The target was pyrimidine/purine nucleoside phosphorylase from Enterobacteriaceae.

Target sequence: MSELFEFDSTHIFFDGKVVLRDFYQNKTKVTMGFMATGEFKWLADKTERFIILSGCAYFILGDDIFSALKNSEITIPEGTVFTVKVSEPIDYRCYYG

Starting nanobody, numbered sequentially along the chain rather than by an antibody scheme: QVQLVESGGGSVQAGGSLRLSCAASGVISSIRRMGWFRQAPGKQREFVAAIMIGSGRTYYADSVKGRFTITRDNAKNTMYLQMDSLKPEDTAVYYCNAFLYRPGQGLLEYWGQGTQVTVSS

All structures and outcomes here were computed by a predictive model, not measured in an experiment.

The first candidate, Arg32→Gly in the binder's CDR1, scored below the starting design. Arg32 had rested against the target's Asp45 and formed a salt bridge with it, whereas glycine only grazed Leu43 and Asp45. The binder's Tyr59 picked up a hydrogen bond to the target's Glu78, but this apparently did not make up for leaving Asp45 without its positive partner. The starting design remained the parent, the design on which each new substitution was made and against which it was judged.

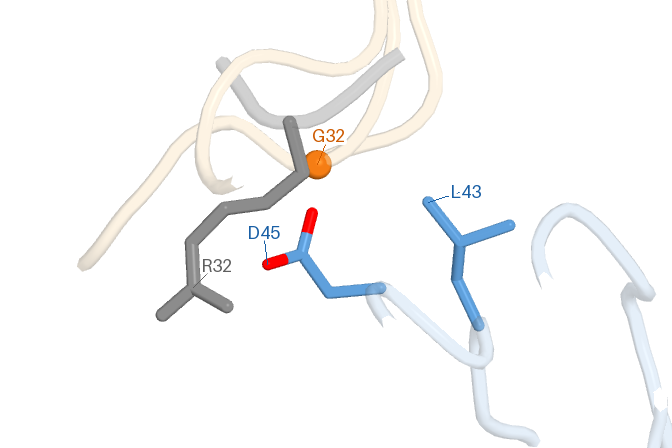
Arg32→Gly beside the target's Leu43 and Asp45, with the old side chain in gray, the new one in orange and target residues in blue. In every panel, a dashed line is a polar contact in that particular model; the text counts only contacts that most of the models share.

Tyr59→Lys, in CDR2, was predicted to be tolerated, scoring about level with the parent. The tyrosine had hydrogen-bonded to the backbone of the target's Glu78 and lain against Gly79, while lysine found no lasting contact. Those interactions therefore seemed to contribute little, a reminder that a visible contact need not be an important one. With nothing gained, Tyr59 stayed.

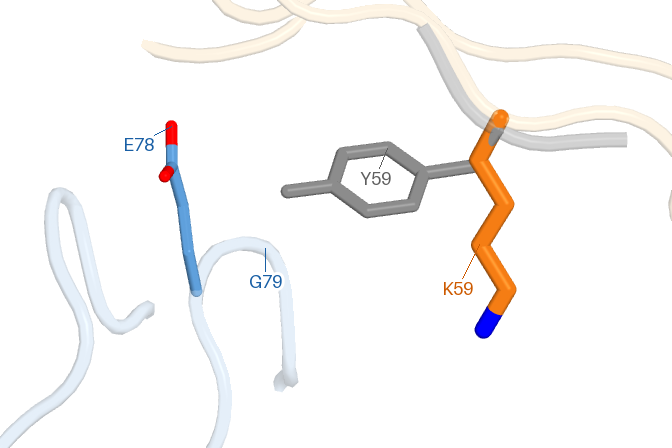
Tyr59→Lys with the target's Glu78 and Gly79.

Arg102→Val, in CDR3, left the modelled interface essentially unchanged. Old and new residues alike only brushed the target's Phe13. Exchanging a long, charged side chain for a short, nonpolar one probably mattered little because the position was so lightly engaged. The parent kept its arginine.

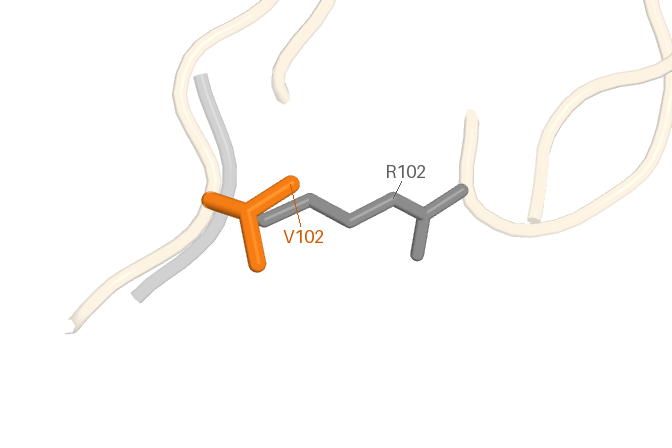
Arg102→Val, with no target residue near enough to be drawn.

With Arg32→Lys in CDR1, the modelled interaction got stronger. Lysine preserved the salt bridge to the target's Asp45 without arginine's packing against that residue, and the binder's Met52 lost its contact with the target's Leu43. Set beside the glycine result, this suggested that positive charge near Asp45 was the useful feature, although the contacts did not explain why lysine surpassed arginine. This candidate became the parent.

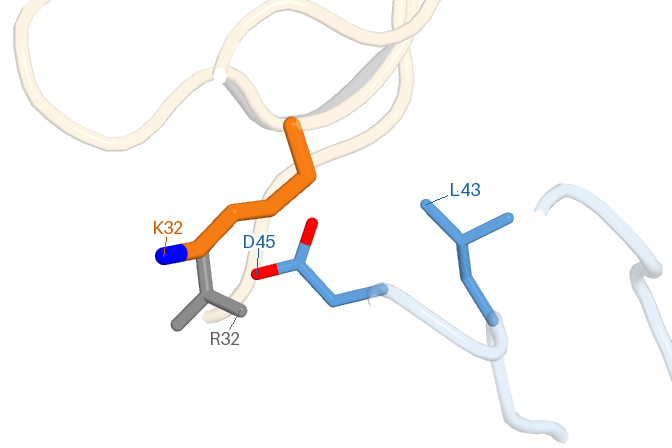
Arg32→Lys near the target's Leu43 and Asp45.

Met52→Arg, in CDR2, was predicted to be severely damaging. In the parent, methionine lay against the target's Asp45, Glu78 and Gly79; with arginine, the model could no longer place the binder reliably. The nearby acids might have seemed to invite a positive charge. However, a bulky guanidinium group is costly to strip of water, and it may have been a poor fit for a space filled by a flexible, nonpolar chain.

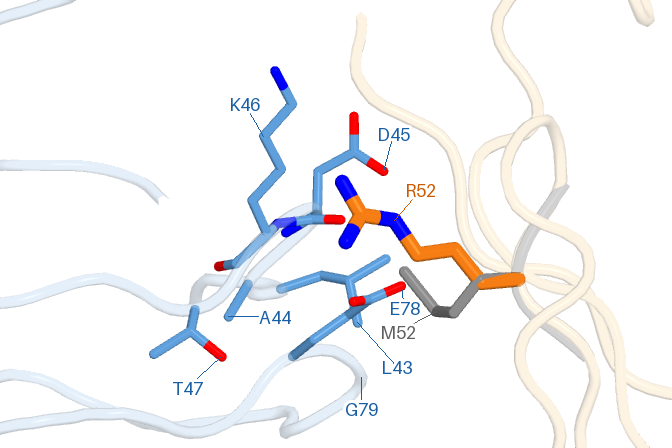
Met52→Arg laid onto the parent's pose, among target residues including Leu43, Asp45, Glu78 and Gly79.

The modelled interface deteriorated with Phe99→Trp in CDR3. Phenylalanine had made a hydrophobic contact with Val81, on a target strand. Tryptophan kept it and also reached the target's Lys41, while the salt bridge between Lys41 and the binder's Glu109 disappeared. The larger ring plausibly gained its extra packing at the expense of that ion pair, and it was not retained.

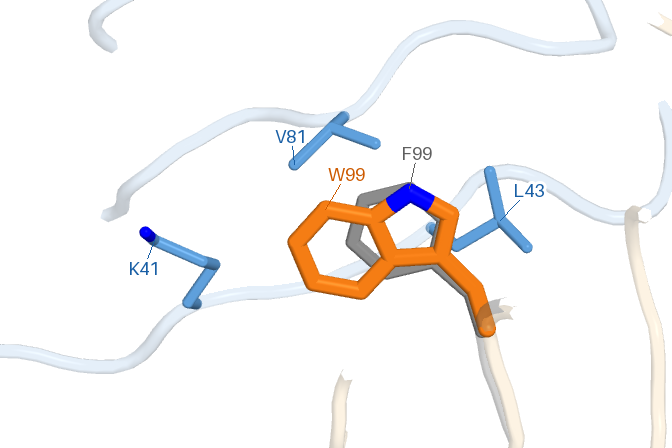
Phe99→Trp with the target's Lys41, Leu43 and Val81.

Tyr101→Val, also in CDR3, was predicted to be harmful. Tyrosine had done two jobs, packing against the target's Phe13 and Trp42 and hydrogen-bonding to the backbone of Leu43. Valine, short and without a hydroxyl, held on to Phe13 alone. The position seemed to need the reach and polar tip of tyrosine, though this substitution could not separate the value of the two.

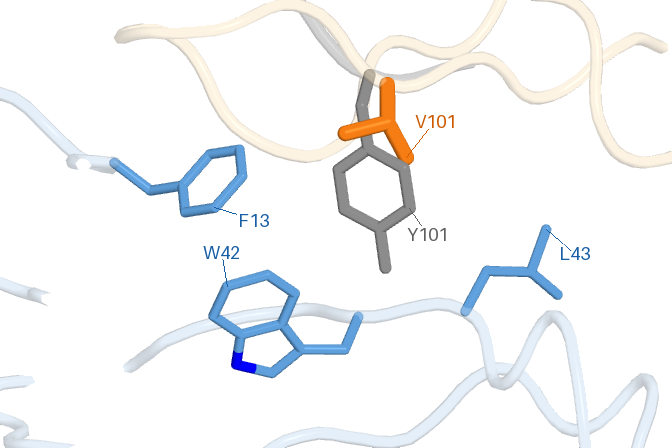
Tyr101→Val facing the target's Phe13, Trp42 and Leu43.

Met52→Gln in CDR2 scored far below the parent. Methionine's packing on the target's Asp45, Glu78 and Gly79 gave way to a prediction with no dependable binding arrangement. Glutamine is uncharged and close to methionine in size, so bulk and charge could not account for both results at this position. What glutamine and arginine share is a polar end, which suggested that the site favored a nonpolar side chain.

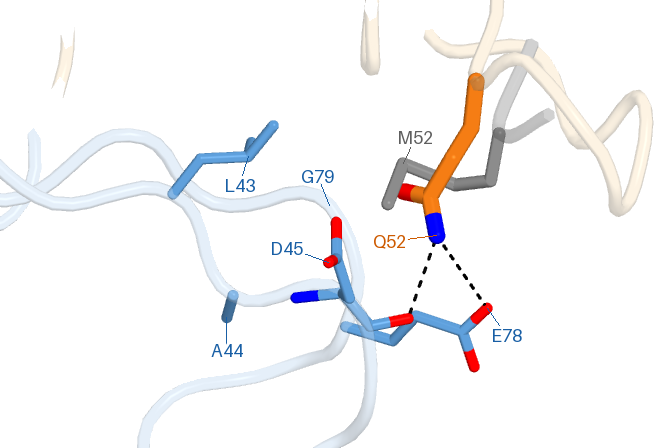
Met52→Gln with the target's Leu43, Ala44, Asp45, Glu78 and Gly79.

Gly106→Met, in CDR3, made the modelled interaction weaker. Glycine had scarcely met the target's Phe13 and Phe14, whereas methionine settled against Phe14, Phe40 and Trp42. Yet the binder's Gly104 lost its backbone hydrogen bonds to the backbone of the target's Ile12, Phe14 and Asp15. Adding a side chain had probably shifted the loop, and the new hydrophobic packing did not compensate.

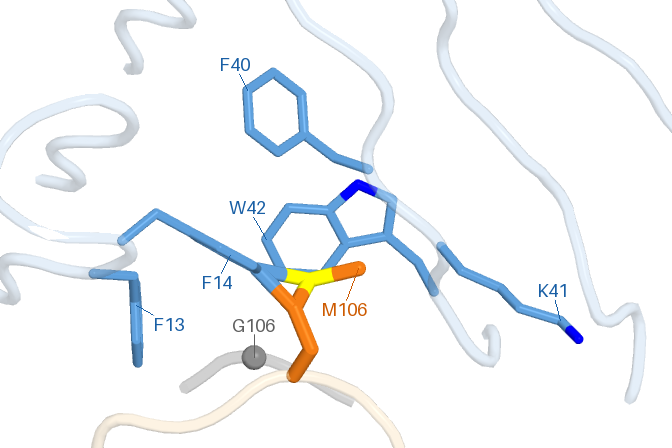
Gly106→Met near the target's Phe13, Phe14, Phe40 and Trp42.

For Phe99→Val in CDR3, the predicted damage was severe. The parent's ring had rested on the target's Val81, but the valine candidate could not be positioned on the target with confidence. Since valine is also hydrophobic, that property alone seemed insufficient. Tryptophan had perhaps been too large, and valine too short to fill the space.

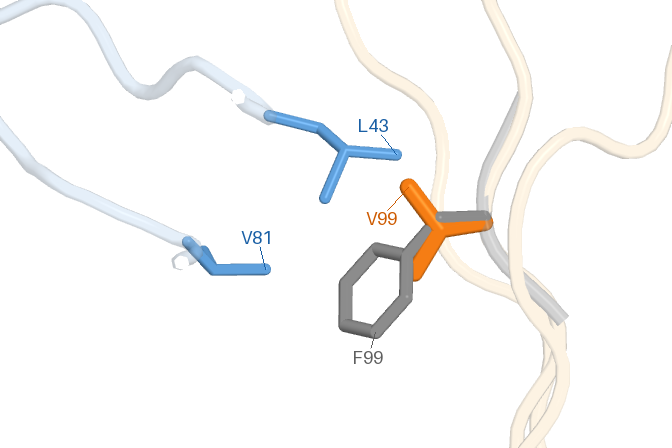
Phe99→Val beside the target's Leu43 and Val81.

Gly54→Arg, in CDR2, was predicted to be advantageous. Glycine had made no persistent contact. Arginine formed salt bridges with the target's Asp45 and Glu78, hydrogen-bonded to the Asp45 backbone, and packed along Asp45 and Lys46. There were possible costs: it sat close to the like charge of Lys46, and the binder's Lys32 gave up its own salt bridge to Asp45. Engaging both acidic loop residues with one long, positive side chain apparently outweighed them, and Arg54 joined Lys32 in the new parent.

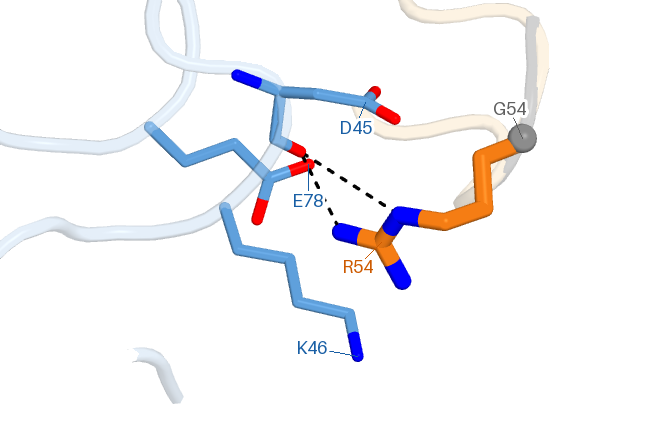
Gly54→Arg with the target's Asp45, Lys46 and Glu78.

Next door in CDR2, Ser55→Ile caused the modelled interface to deteriorate sharply. Serine had hydrogen-bonded to the target's Glu78, which isoleucine hardly reached, and the binder's Met52 lost its packing on Glu78 too. A branched hydrocarbon has no hydrogen bond to offer a carboxylate, and its bulk may also have disturbed the neighboring contact. Serine was kept.

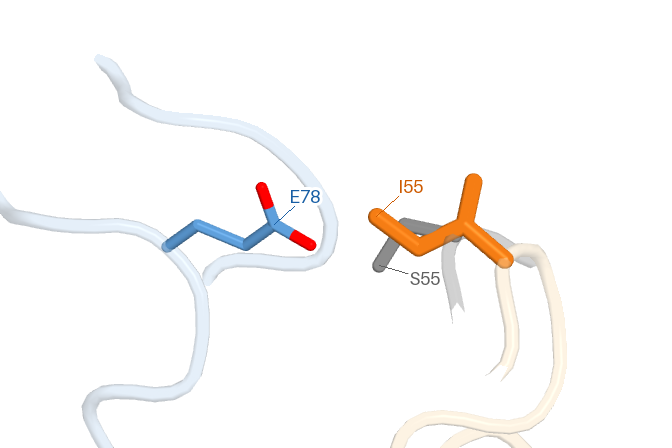
Ser55→Ile next to the target's Glu78.

The candidate carrying Gly104→Tyr in CDR3 scored above the parent. Glycine's backbone had been hydrogen-bonded to that of the target's Ile12, Phe14 and Asp15. Tyrosine preserved all of this and added packing against Ile12. The gain probably came from laying a ring on a hydrophobic residue while leaving the backbone pairing intact. Tyr104 was carried forward.

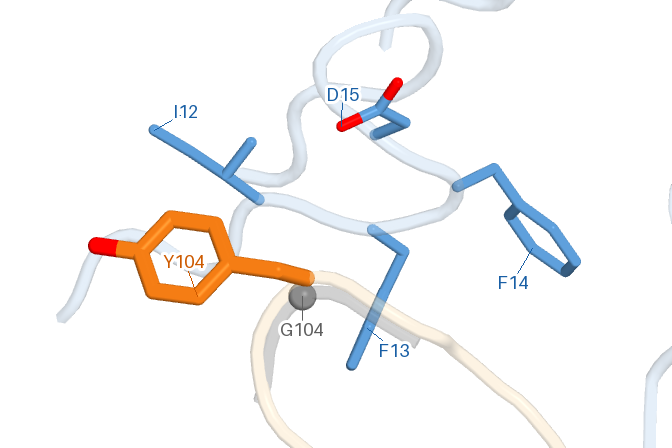
Gly104→Tyr alongside the target's Ile12, Phe13, Phe14 and Asp15.

Gly106→Tyr, in the same loop, was predicted to be very harmful. Where glycine had merely skimmed the target's Phe13 and Phe14, tyrosine packed on Phe14 and Asp15 and hydrogen-bonded to Asp15. However, the binder's Tyr104 lost its backbone bonds to the target's Ile12 and Phe14. Farther away, the target's Leu43 exchanged contact with the binder's Met52 for contact with Lys32. As with methionine here, new side-chain contacts seemed to come at the price of backbone pairing.

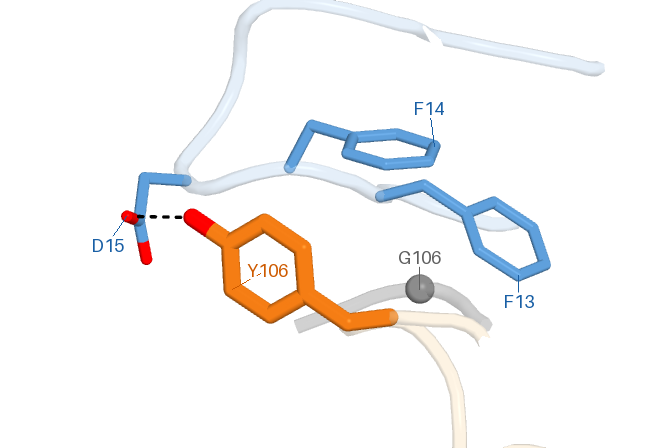
Gly106→Tyr with the target's Phe13, Phe14 and Asp15.

The modelled interaction became much weaker with Phe99→Ser in CDR3. The packing on the target's Val81 vanished, leaving serine in only faint contact with Leu43, and the binder's Arg33 lost its hydrogen bond to the backbone of the target's Gly79. Together with tryptophan and valine, this suggested that a phenylalanine-sized ring fitted the site and helped hold neighboring contacts in place.

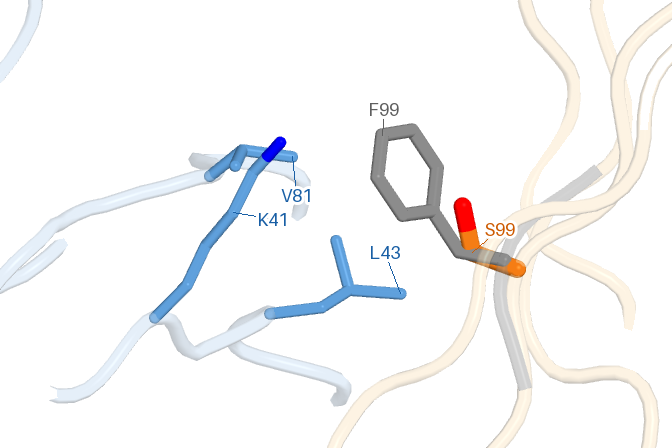
Phe99→Ser near the target's Lys41, Leu43 and Val81.

With Gln105→Val in CDR3, the modelled interface improved. Glutamine had been at the fringe of the target's Phe14, whereas valine made a backbone-to-backbone hydrogen bond with it. Because the new contact did not involve the side chain, the effect was probably indirect: β-branched residues favor an extended backbone, which may have aligned the loop with the target. This candidate became the parent.

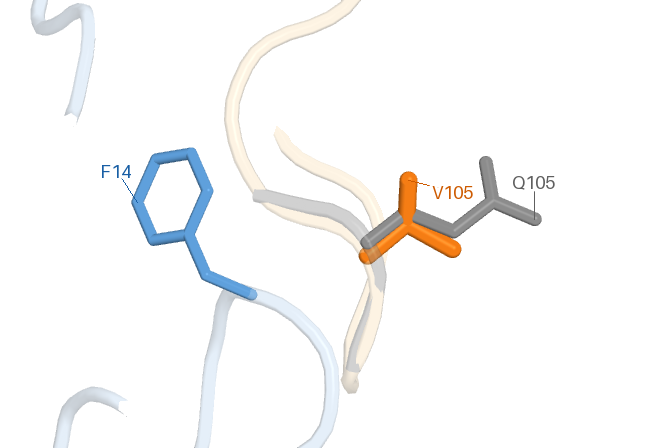
Gln105→Val beside the target's Phe14.

Gly106→Asn, in CDR3, scored far below the parent. Asparagine packed against the target's Phe14, which glycine had only brushed along with Phe13. No contact was seen to break elsewhere, so the contacts did not explain the drop. Since nonpolar, aromatic and small polar replacements all fared worse, the loop may have depended on glycine's minimal size or its unusual backbone freedom.

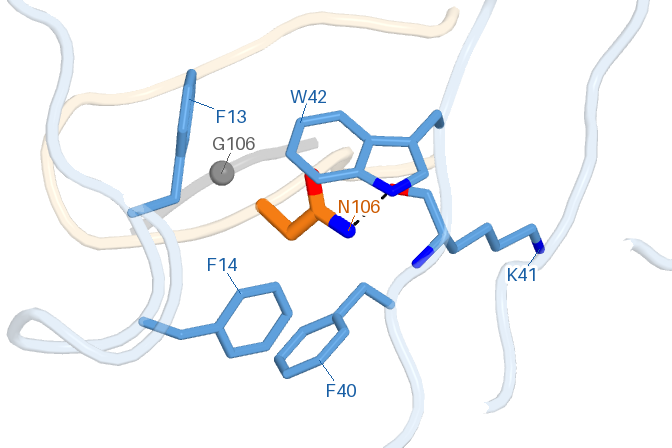
Gly106→Asn among the target's Phe13, Phe14, Phe40 and Trp42.

The best design overall carried Arg32→Lys + Gly54→Arg + Gly104→Tyr + Gln105→Val. It scored far above the starting nanobody, and its interface was predicted with confidence.

Final sequence: QVQLVESGGGSVQAGGSLRLSCAASGVISSIKRMGWFRQAPGKQREFVAAIMIRSGRTYYADSVKGRFTITRDNAKNTMYLQMDSLKPEDTAVYYCNAFLYRPYVGLLEYWGQGTQVTVSS

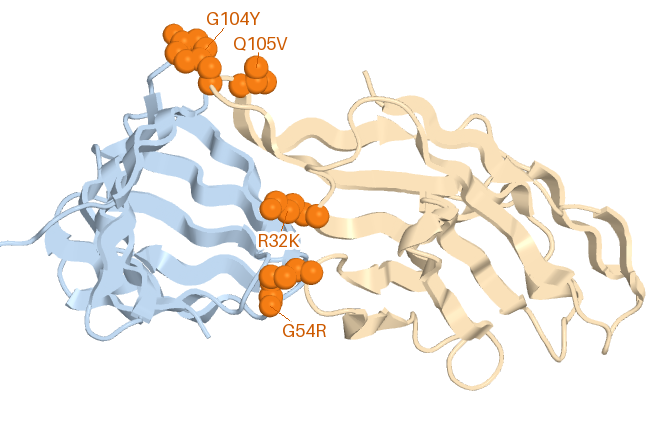
The final complex, with the target in pale blue, the binder in pale orange and the side chains that differ from the start as orange spheres.

At the target's acidic loop residues, Asp45 and Glu78, the predictions favored a binder with well-placed positive charge and hydrogen-bond donors. Lysine was preferred at binder position 32, though Arg54 later took over the salt bridge to Asp45 and reached Glu78 as well. A small hydroxyl side chain suited position 55, and nonpolar methionine suited position 52.

Along the target strands carrying Lys41, Trp42, Leu43 and Val81, they favored aromatic residues of the appropriate size: phenylalanine at binder position 99 and tyrosine at 101. The binder's Arg33 and Leu107 also packed here, and its Glu109 paired with the target's Lys41, but none of these was itself substituted. Against the target's stretch from Ile12 to Asp15, the predictions favored backbone pairing, with tyrosine at binder position 104, valine at 105 and glycine at 106. Positions 59 and 102 each tolerated the one change tried.

The changes predicted to be best avoided were polar residues at binder position 52, a bulky hydrophobic one at 55, larger or smaller side chains at 99, shortening of 101 and any added side chain at 106, even one that made new contacts of its own.